# Fitting an antibody to ribosomal protein bS6

The site on the bacterial small ribosomal subunit protein bS6 poses a problem of mixed chemistry. Its strands expose aliphatic and aromatic side chains among charged ones, with loops alongside, so a binder must cover nonpolar surface without stranding a charge. No experiment lies behind this account: structures and binding outcomes alike are computed.

Target: MRRYESVFVINPDLMDAEIEATIDKFTGIISSQDGTLFNRENWGRRKLAYRIQKFTRGYYVLTDFAGEPAVVSELERNYKLDDRIIRFLTIKTSDRVDLEAIKAELAAKPAALPEAEKPADESKTPVPVEAIESSGETPETEV

Starting antibody Fv: VH: QVQLQQWGAGLLKPSETLSLTCGVYGESSFPYFWSWVRQPPGKRLEWIGEIDFFRSTNYHPSLKSRVTISLDMSKNQFSLNLTSVTAADTAVYFCAREYLRIQSSLDPWGQGTLVTVSS VL: DIQMTQSPSFVSASVGDRVTITCRASQGISNYLAWYQQKPGKAPKLVIYAASNLGSGVPSRFSGSGSGTEFTLTISSLQPEDFATYYCQHDYTLISFGQGTKLEIK

Here is the predicted structure of the unmutated complex.
Amino acid sequence: MRRYESVFVINPDLMDAEIEATIDKFTGIISSQDGTLFNRENWGRRKLAYRIQKFTRGYYVLTDFAGEPAVVSELERNYKLDDRIIRFLTIKTSDRVDLEAIKAELAAKPAALPEAEKPADESKTPVPVEAIESSGETPETEV
Amino acid sequence: QVQLQQWGAGLLKPSETLSLTCGVYGESSFPYFWSWVRQPPGKRLEWIGEIDFFRSTNYHPSLKSRVTISLDMSKNQFSLNLTSVTAADTAVYFCAREYLRIQSSLDPWGQGTLVTVSS
Amino acid sequence: DIQMTQSPSFVSASVGDRVTITCRASQGISNYLAWYQQKPGKAPKLVIYAASNLGSGVPSRFSGSGSGTEFTLTISSLQPEDFATYYCQHDYTLISFGQGTKLEIK
């Protein structure tokens, strides 16, 4: 059993309910593959260093879990198939799982900031959701 | 606690390439963004560019044609190359960690490297 | 390009004074603003992030407020170690800094 961190970036223009459903799908894959999720952090909408399909922002989610390598394989297979996922990266953080060390580590982390409220102009003028329909490029690491 | 240490040559002639490296100690380079910032003597801080943990880069438009930022996650290091330097590139150069979890705040910073471009 | 303008550019104050520094953005940046303290010959140190949250180890006499285009940094009772230059910074688009406010002892 190994420890992993996986970041996935969701289309920022989706409704909050659909973003939550997307998060539930991928965290559900971890548990369905007999993985153990230690922590899930919803960072919310943050900048992208590089524009992807006209997005300048993405909704970032970090998961911290343990499992066999098959958990990562299935997780990443589903990321690649899902149009809602702009980018992802998974790394192995440990070859062994020490639950007490992980618990202490997580308790020391600063809290993630809540997402900033949407601009007031969105509530006053209905803005067509123009970005989006495409997933475009593979969400692999790009240079 | 994370510490950043910088190294590289601090005295250059015009047209040379500035090359700096920043080492990350005490934590992994994942999942952070990494920035280079410079400060000409007596002037404001000027952001140069950043690299994310996907290795995508974003550069200030005025420097984009001359700048390259690289990340080596296996060494926990990132670097700055700035080509064709002139006296206008004389500044203290800082590396800094950018943490999106707390909204792209720059914390911590490296110790700074004075780079002087002589004639 | 979002321009960040700080005021005043220079403050002369005494220990114990209340000091307020303002940062104005040329367009709305929500709460995507940080404040840094820099002493001569040193790297900047994070004071405030996300407009109003204290950085790690920052004394509670520092506070930040504002959103949109107008932001303030307040030091409620100035201490000798607070004399420095203060910069605002946004990351709503490309990272950009204000021109700085130098806080000197009167």

Numbering is sequential along each chain. Binder residues are labelled heavy-chain or light-chain, and unlabelled contact partners belong to the target. The starting design is the first running best.

## Heavy-chain F33I/F54N

Heavy-chain F33, in CDR-H1, rests on K47 and A49, while heavy-chain F54, in CDR-H2, covers V9, R87, F88 and L89. With both replaced, the variant is expected to be a weaker binder. The isoleucine keeps the old partners, but the asparagine only grazes its patch and the pose shifts. Lost nonpolar coverage is a plausible cause, though neither change is isolated.

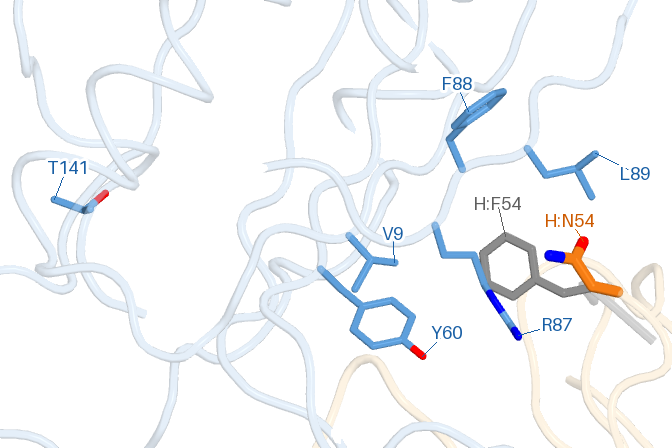
Heavy-chain F54N, with the old side chain gray, the new one orange, and target residues including V9, R87, F88 and L89 blue. Only one of the repeated predictions is pictured each time, with dashes for its possible hydrogen bonds; the text follows the consensus of the predictions, so the two can differ.

## Heavy-chain F33E/F54H

The same two phenylalanines give way to an acid and a polar ring. The modelled interface deteriorates sharply. No reliable pose emerges, so contacts cannot show which change matters more.

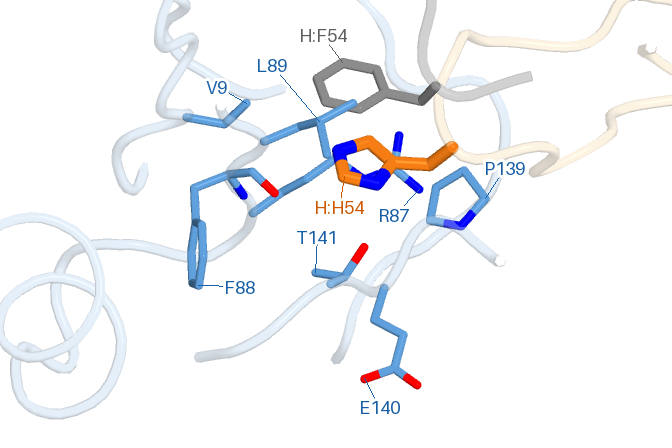
Heavy-chain F54H near target V9, R87, F88 and L89.

## Heavy-chain E50D/F53E

In CDR-H2, heavy-chain E50 forms a salt bridge with K47, and heavy-chain F53 lies against V7 and Y60. This pair of changes is predicted to destabilize the complex greatly. The pose becomes uncertain; the shorter acid may miss the lysine, or the new carboxylate may suit its nonpolar surroundings badly.

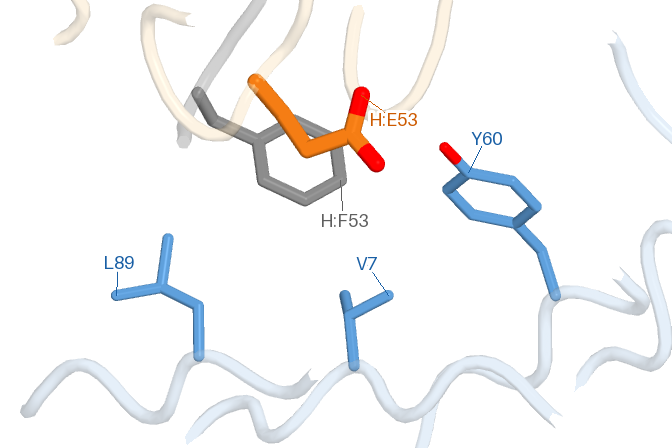
Heavy-chain F53E beside target V7, Y60 and L89.

## Heavy-chain Q103L and light-chain S30E

Heavy-chain Q103, in CDR-H3, meets L113, and light-chain S30, in CDR-L1, brushes A116. The variant is a better predicted binder and becomes the running best. The leucine contacts both R46 and L113, while the glutamate finds no steady partner. In the shifted pose, light-chain D91 forms a salt bridge with K47 and light-chain Y32 hydrogen-bonds to the R45 backbone. Leucine plausibly suits its nonpolar neighbour, but the credit cannot be divided.

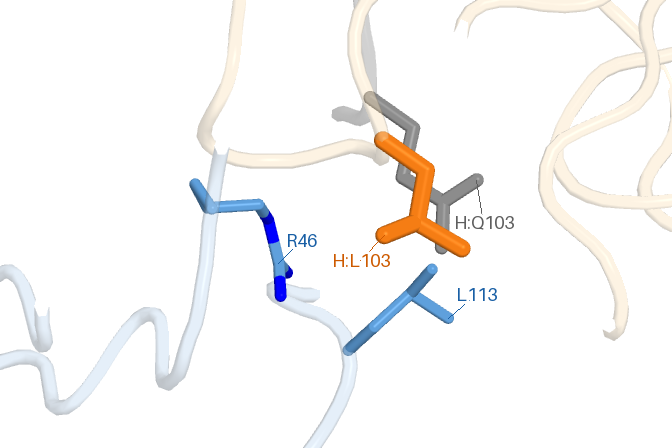
Heavy-chain Q103L with target R46 and L113.

## Heavy-chain F54W

Heavy-chain F54 sits on V9, R87, F88 and L89, its backbone hydrogen-bonded to R87. Enlarging the ring gives a poorer predicted binder. Tryptophan trades V9 for V7 and hydrogen-bonds to the F88 backbone, but heavy-chain F53 loses V7 and Y60. The extra bulk seems to disturb its neighbour's packing.

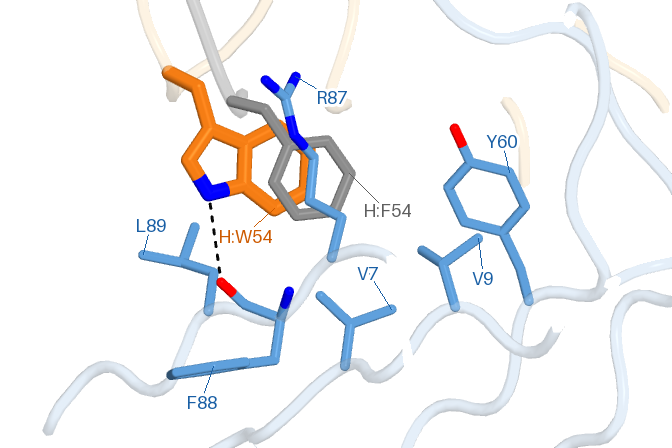
Heavy-chain F54W among target V7, V9, R87, F88 and L89.

## Heavy-chain F54Y

This change adds only a hydroxyl to the ring covering V9 and L89. The variant is expected to be a much weaker binder. Without a dependable pose the cause is unclear, though the patch may offer no room or partner for the hydroxyl.

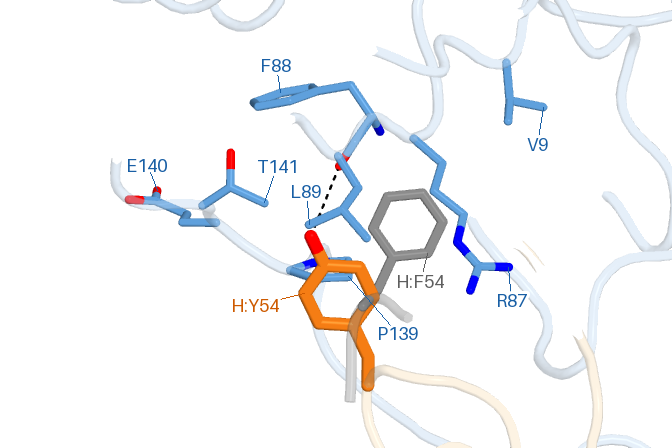
Heavy-chain F54Y near target V9, R87, F88 and L89.

## Heavy-chain F33E/N58H

Heavy-chain F33 contacts K47 and A49, and heavy-chain N58, in CDR-H2, also touches A49. Replacing them is predicted to destabilize the complex severely. The glutamate forms a salt bridge with K47 and the histidine retains A49, but heavy-chain F53 slips off Y60. An ion pair may be poor compensation for ring packing, particularly at a lysine already served by other acids, although the histidine could contribute.

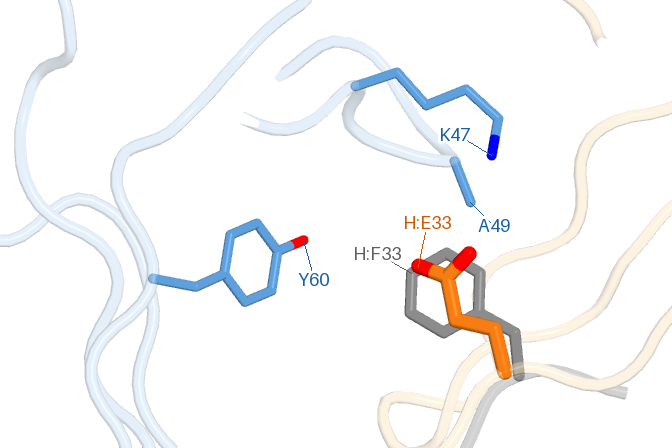
Heavy-chain F33E with target K47, A49 and Y60.

## Heavy-chain F33W

Here the ring on K47 and A49 grows into an indole. The modelled interface improves, making this the running best. Tryptophan keeps both partners and adds L48. As the pose adjusts, heavy-chain F30 reaches L62 and heavy-chain R101 leaves the like-charged K109. Broader coverage of the loop probably explains the gain, perhaps helped by reduced repulsion.

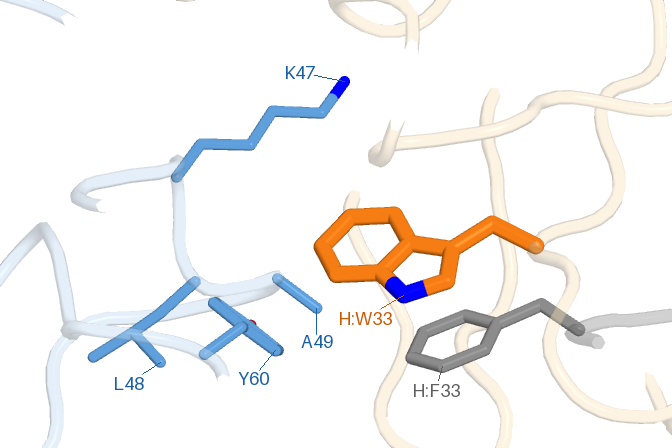
Heavy-chain F33W against target K47, L48 and A49.

## Heavy-chain F30W and light-chain Y32F

Heavy-chain F30, in CDR-H1, spans E5, V7, L62, L89 and I91. Light-chain Y32, in CDR-L1, hydrogen-bonds to R57 and the R45 backbone and touches A116. Together the changes are predicted to stabilize the complex, and both enter the running best. The tryptophan gives up L62 but hydrogen-bonds to E5. The phenylalanine loses the hydrogen bonds and lies on R46 and A116, while light-chain Y92 settles against R57. An indole plausibly suits a nonpolar patch edged by an acid, but either change could supply the gain.

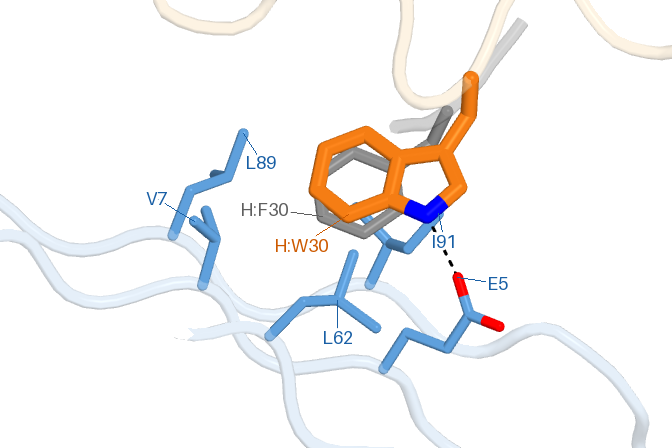
Heavy-chain F30W over target E5, V7, L62, L89 and I91.

## Heavy-chain I102L and light-chain T93D

Heavy-chain I102, in CDR-H3, and light-chain T93, in CDR-L3, only skim L113 and K47, respectively. Predicted binding stays about the same, and neither change is kept. The leucine meets P110 and L113, while the aspartate remains marginal to K47. These peripheral contacts seem to carry little weight.

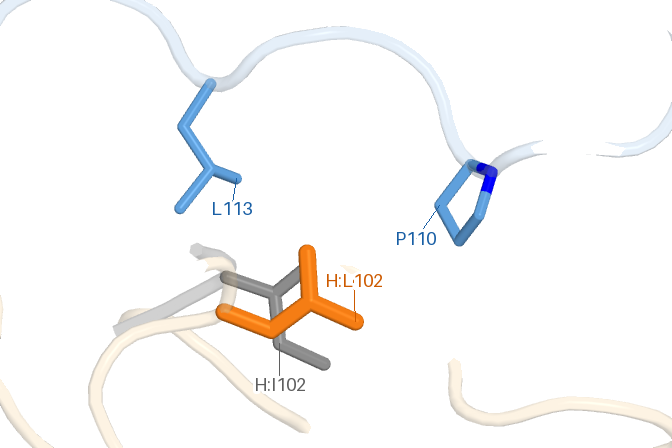
Heavy-chain I102L beside target P110 and L113.

## Heavy-chain Y99D

Heavy-chain Y99, in CDR-H3, leans on W43. Swapping it for an acid leaves the modelled interface about as good, and the running best stands. Aspartate makes no lasting contact, which suggests that the tyrosine's packing is dispensable.

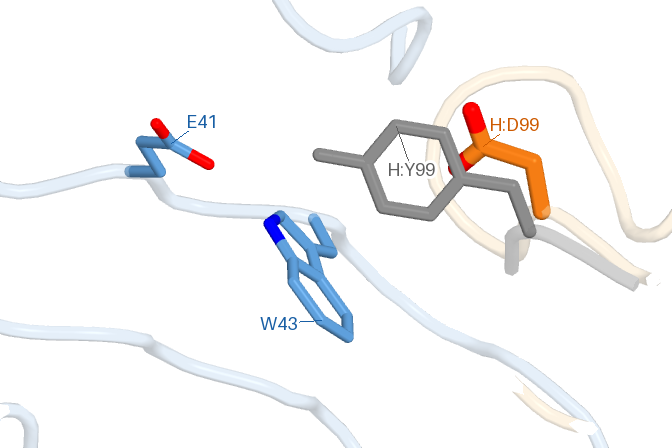
Heavy-chain Y99D near target E41 and W43.

## Heavy-chain F54Q and light-chain N53T

Heavy-chain F54 now contacts V7 as well as V9, R87, F88 and L89; light-chain N53, in CDR-L2, scarcely reaches L113. The variant is a far poorer predicted binder. No trustworthy pose results, but the glutamine is the likelier cause, given the sensitivity of its position.

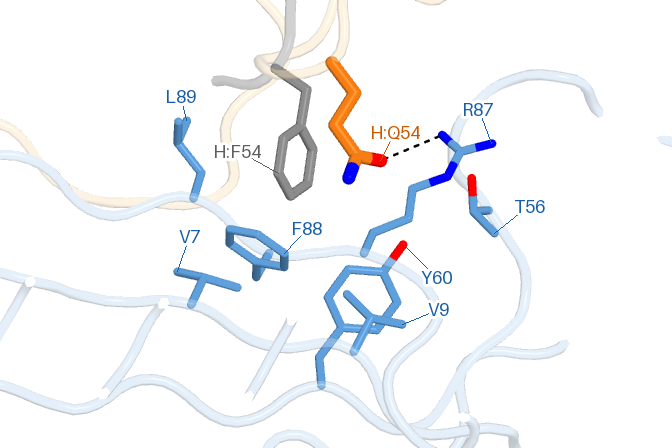
Heavy-chain F54Q near target V7, V9, R87, F88 and L89.

## Heavy-chain R101D

Heavy-chain R101, in CDR-H3, forms a salt bridge with E41, lies on W43 and A112, and hydrogen-bonds to R46 and the P110 backbone. On reversing its charge, the modelled interface deteriorates drastically. The pose is unresolved, but aspartate presumably lacks the reach for these contacts and repels E41.

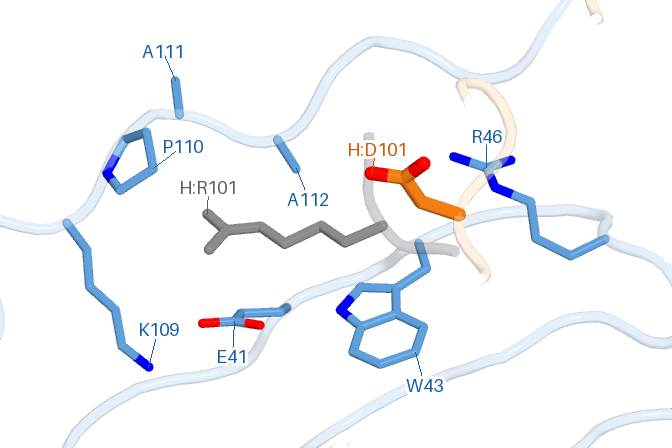
Heavy-chain R101D, laid onto the earlier design's pose, with target E41, W43, R46 and P110.

## Heavy-chain W33Y/Y99D

Heavy-chain W33 covers K47, L48 and A49, and heavy-chain Y99 touches W43. This variant is expected to be a weaker binder. The new tyrosine hydrogen-bonds to Y60 but abandons the loop packing, and the aspartate again lacks a partner. Since heavy-chain Y99D alone is about neutral, losing the indole is the probable cause.

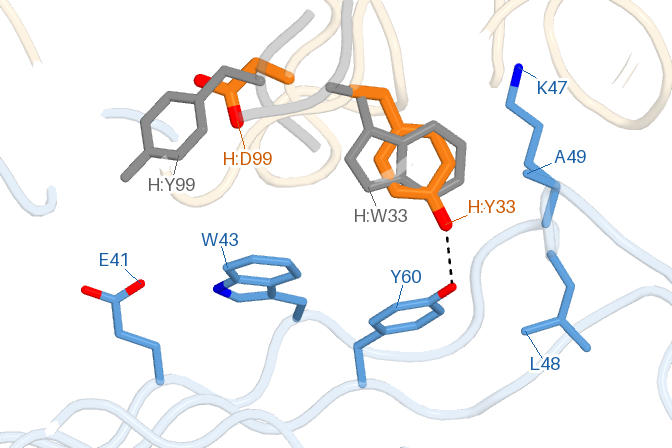
Heavy-chain W33Y/Y99D with target W43, K47, L48, A49 and Y60.

## Heavy-chain L100I/I102M

In CDR-H3, heavy-chain L100 contacts W43, R46 and Y60, while heavy-chain I102 grazes L113. The variant is a comparable predicted binder and is not carried forward. Isoleucine loses the packing on R46 but preserves the backbone hydrogen bond to it, and methionine meets A112. These nonpolar exchanges apparently retain what matters.

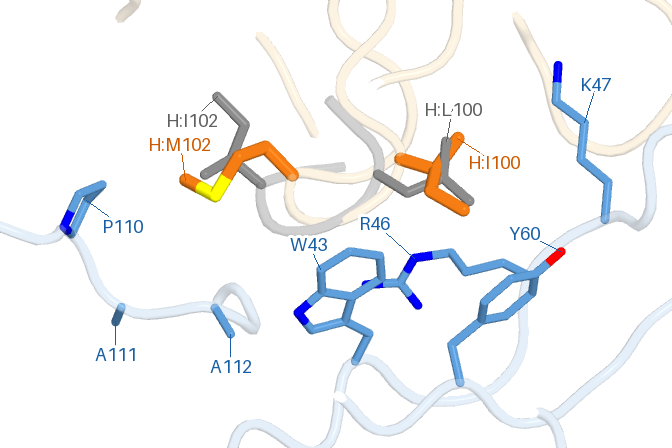
Heavy-chain L100I/I102M with target W43, R46, Y60 and A112.

## Light-chain N31R/Y49F

Light-chain N31, in CDR-L1, touches A116, and light-chain Y49, in the framework, rests on L113. Expected binding is essentially unchanged, so the running best remains. The arginine has no settled partner and the phenylalanine keeps L113, suggesting that neither the amide nor the hydroxyl contributes much.

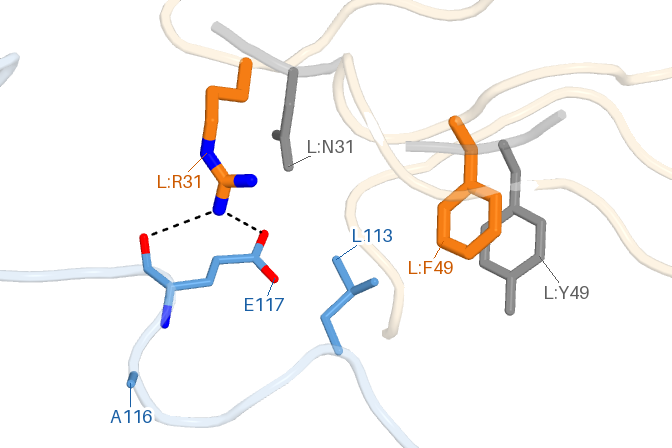
Light-chain N31R/Y49F near target L113, A116 and E117.

## Heavy-chain F54L/N58L

Leucines replace heavy-chain F54, on the patch around V9 and L89, and heavy-chain N58, on A49. They are predicted to destabilize the complex heavily. No credible pose remains to explain this. Hydrophobicity alone may not substitute for the flat ring, though the second leucine could also be responsible.

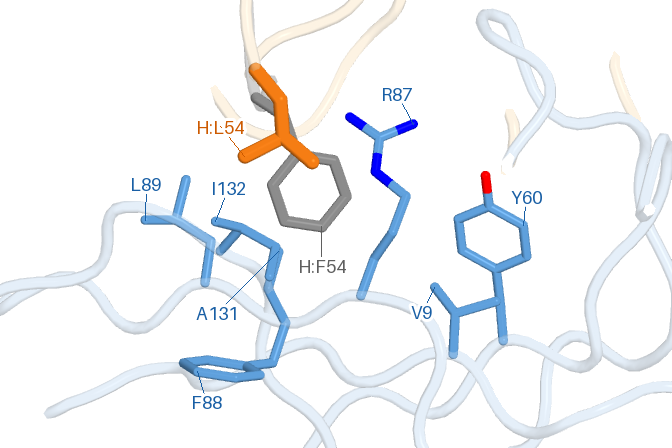
Heavy-chain F54L near target V9, R87, F88 and L89.

## The resulting design

The overall best carries heavy-chain F30W/F33W/Q103L and light-chain S30E/Y32F. Its interface is modelled with confidence, and it is expected to be a much stronger binder than the start.

Final design: VH: QVQLQQWGAGLLKPSETLSLTCGVYGESSWPYWWSWVRQPPGKRLEWIGEIDFFRSTNYHPSLKSRVTISLDMSKNQFSLNLTSVTAADTAVYFCAREYLRILSSLDPWGQGTLVTVSS VL: DIQMTQSPSFVSASVGDRVTITCRASQGIENFLAWYQQKPGKAPKLVIYAASNLGSGVPSRFSGSGSGTEFTLTISSLQPEDFATYYCQHDYTLISFGQGTKLEIK

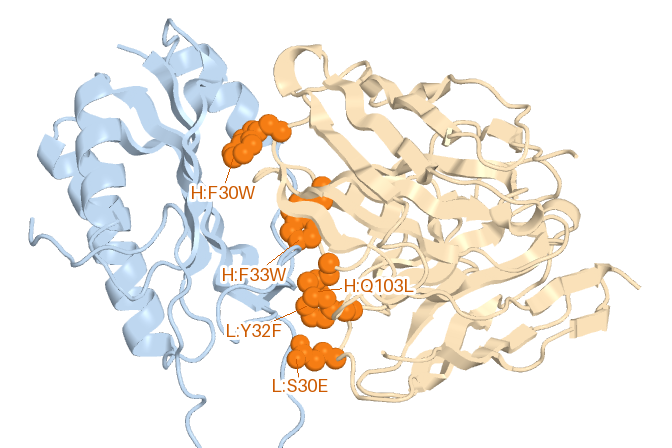
The whole final complex, with the target pale blue, the binder pale orange, and side chains that differ from the start as orange spheres.

## What bS6 asks of a binder

The predictions favor aromatic coverage matched to each patch. Heavy-chain position 54 prefers phenylalanine over V9, R87, F88 and L89, and heavy-chain position 33 prefers tryptophan along K47, L48 and A49. Heavy-chain W30 beside E5 and heavy-chain L103 against L113 also look favorable, although each arrives with a light-chain change.

The modelled interface also appears to rest on heavy-chain R101, long and positive beside E41 and W43. Heavy-chain E50 at K47 and heavy-chain F53 on V7 and Y60 are worth keeping, though tested only together. Heavy-chain positions 99 and 102 and light-chain positions 31, 49 and 93 seem more forgiving. The predictions argue against reversing the charge facing E41, trading a well-packed ring for an acid, or assuming that one aromatic can stand in for another.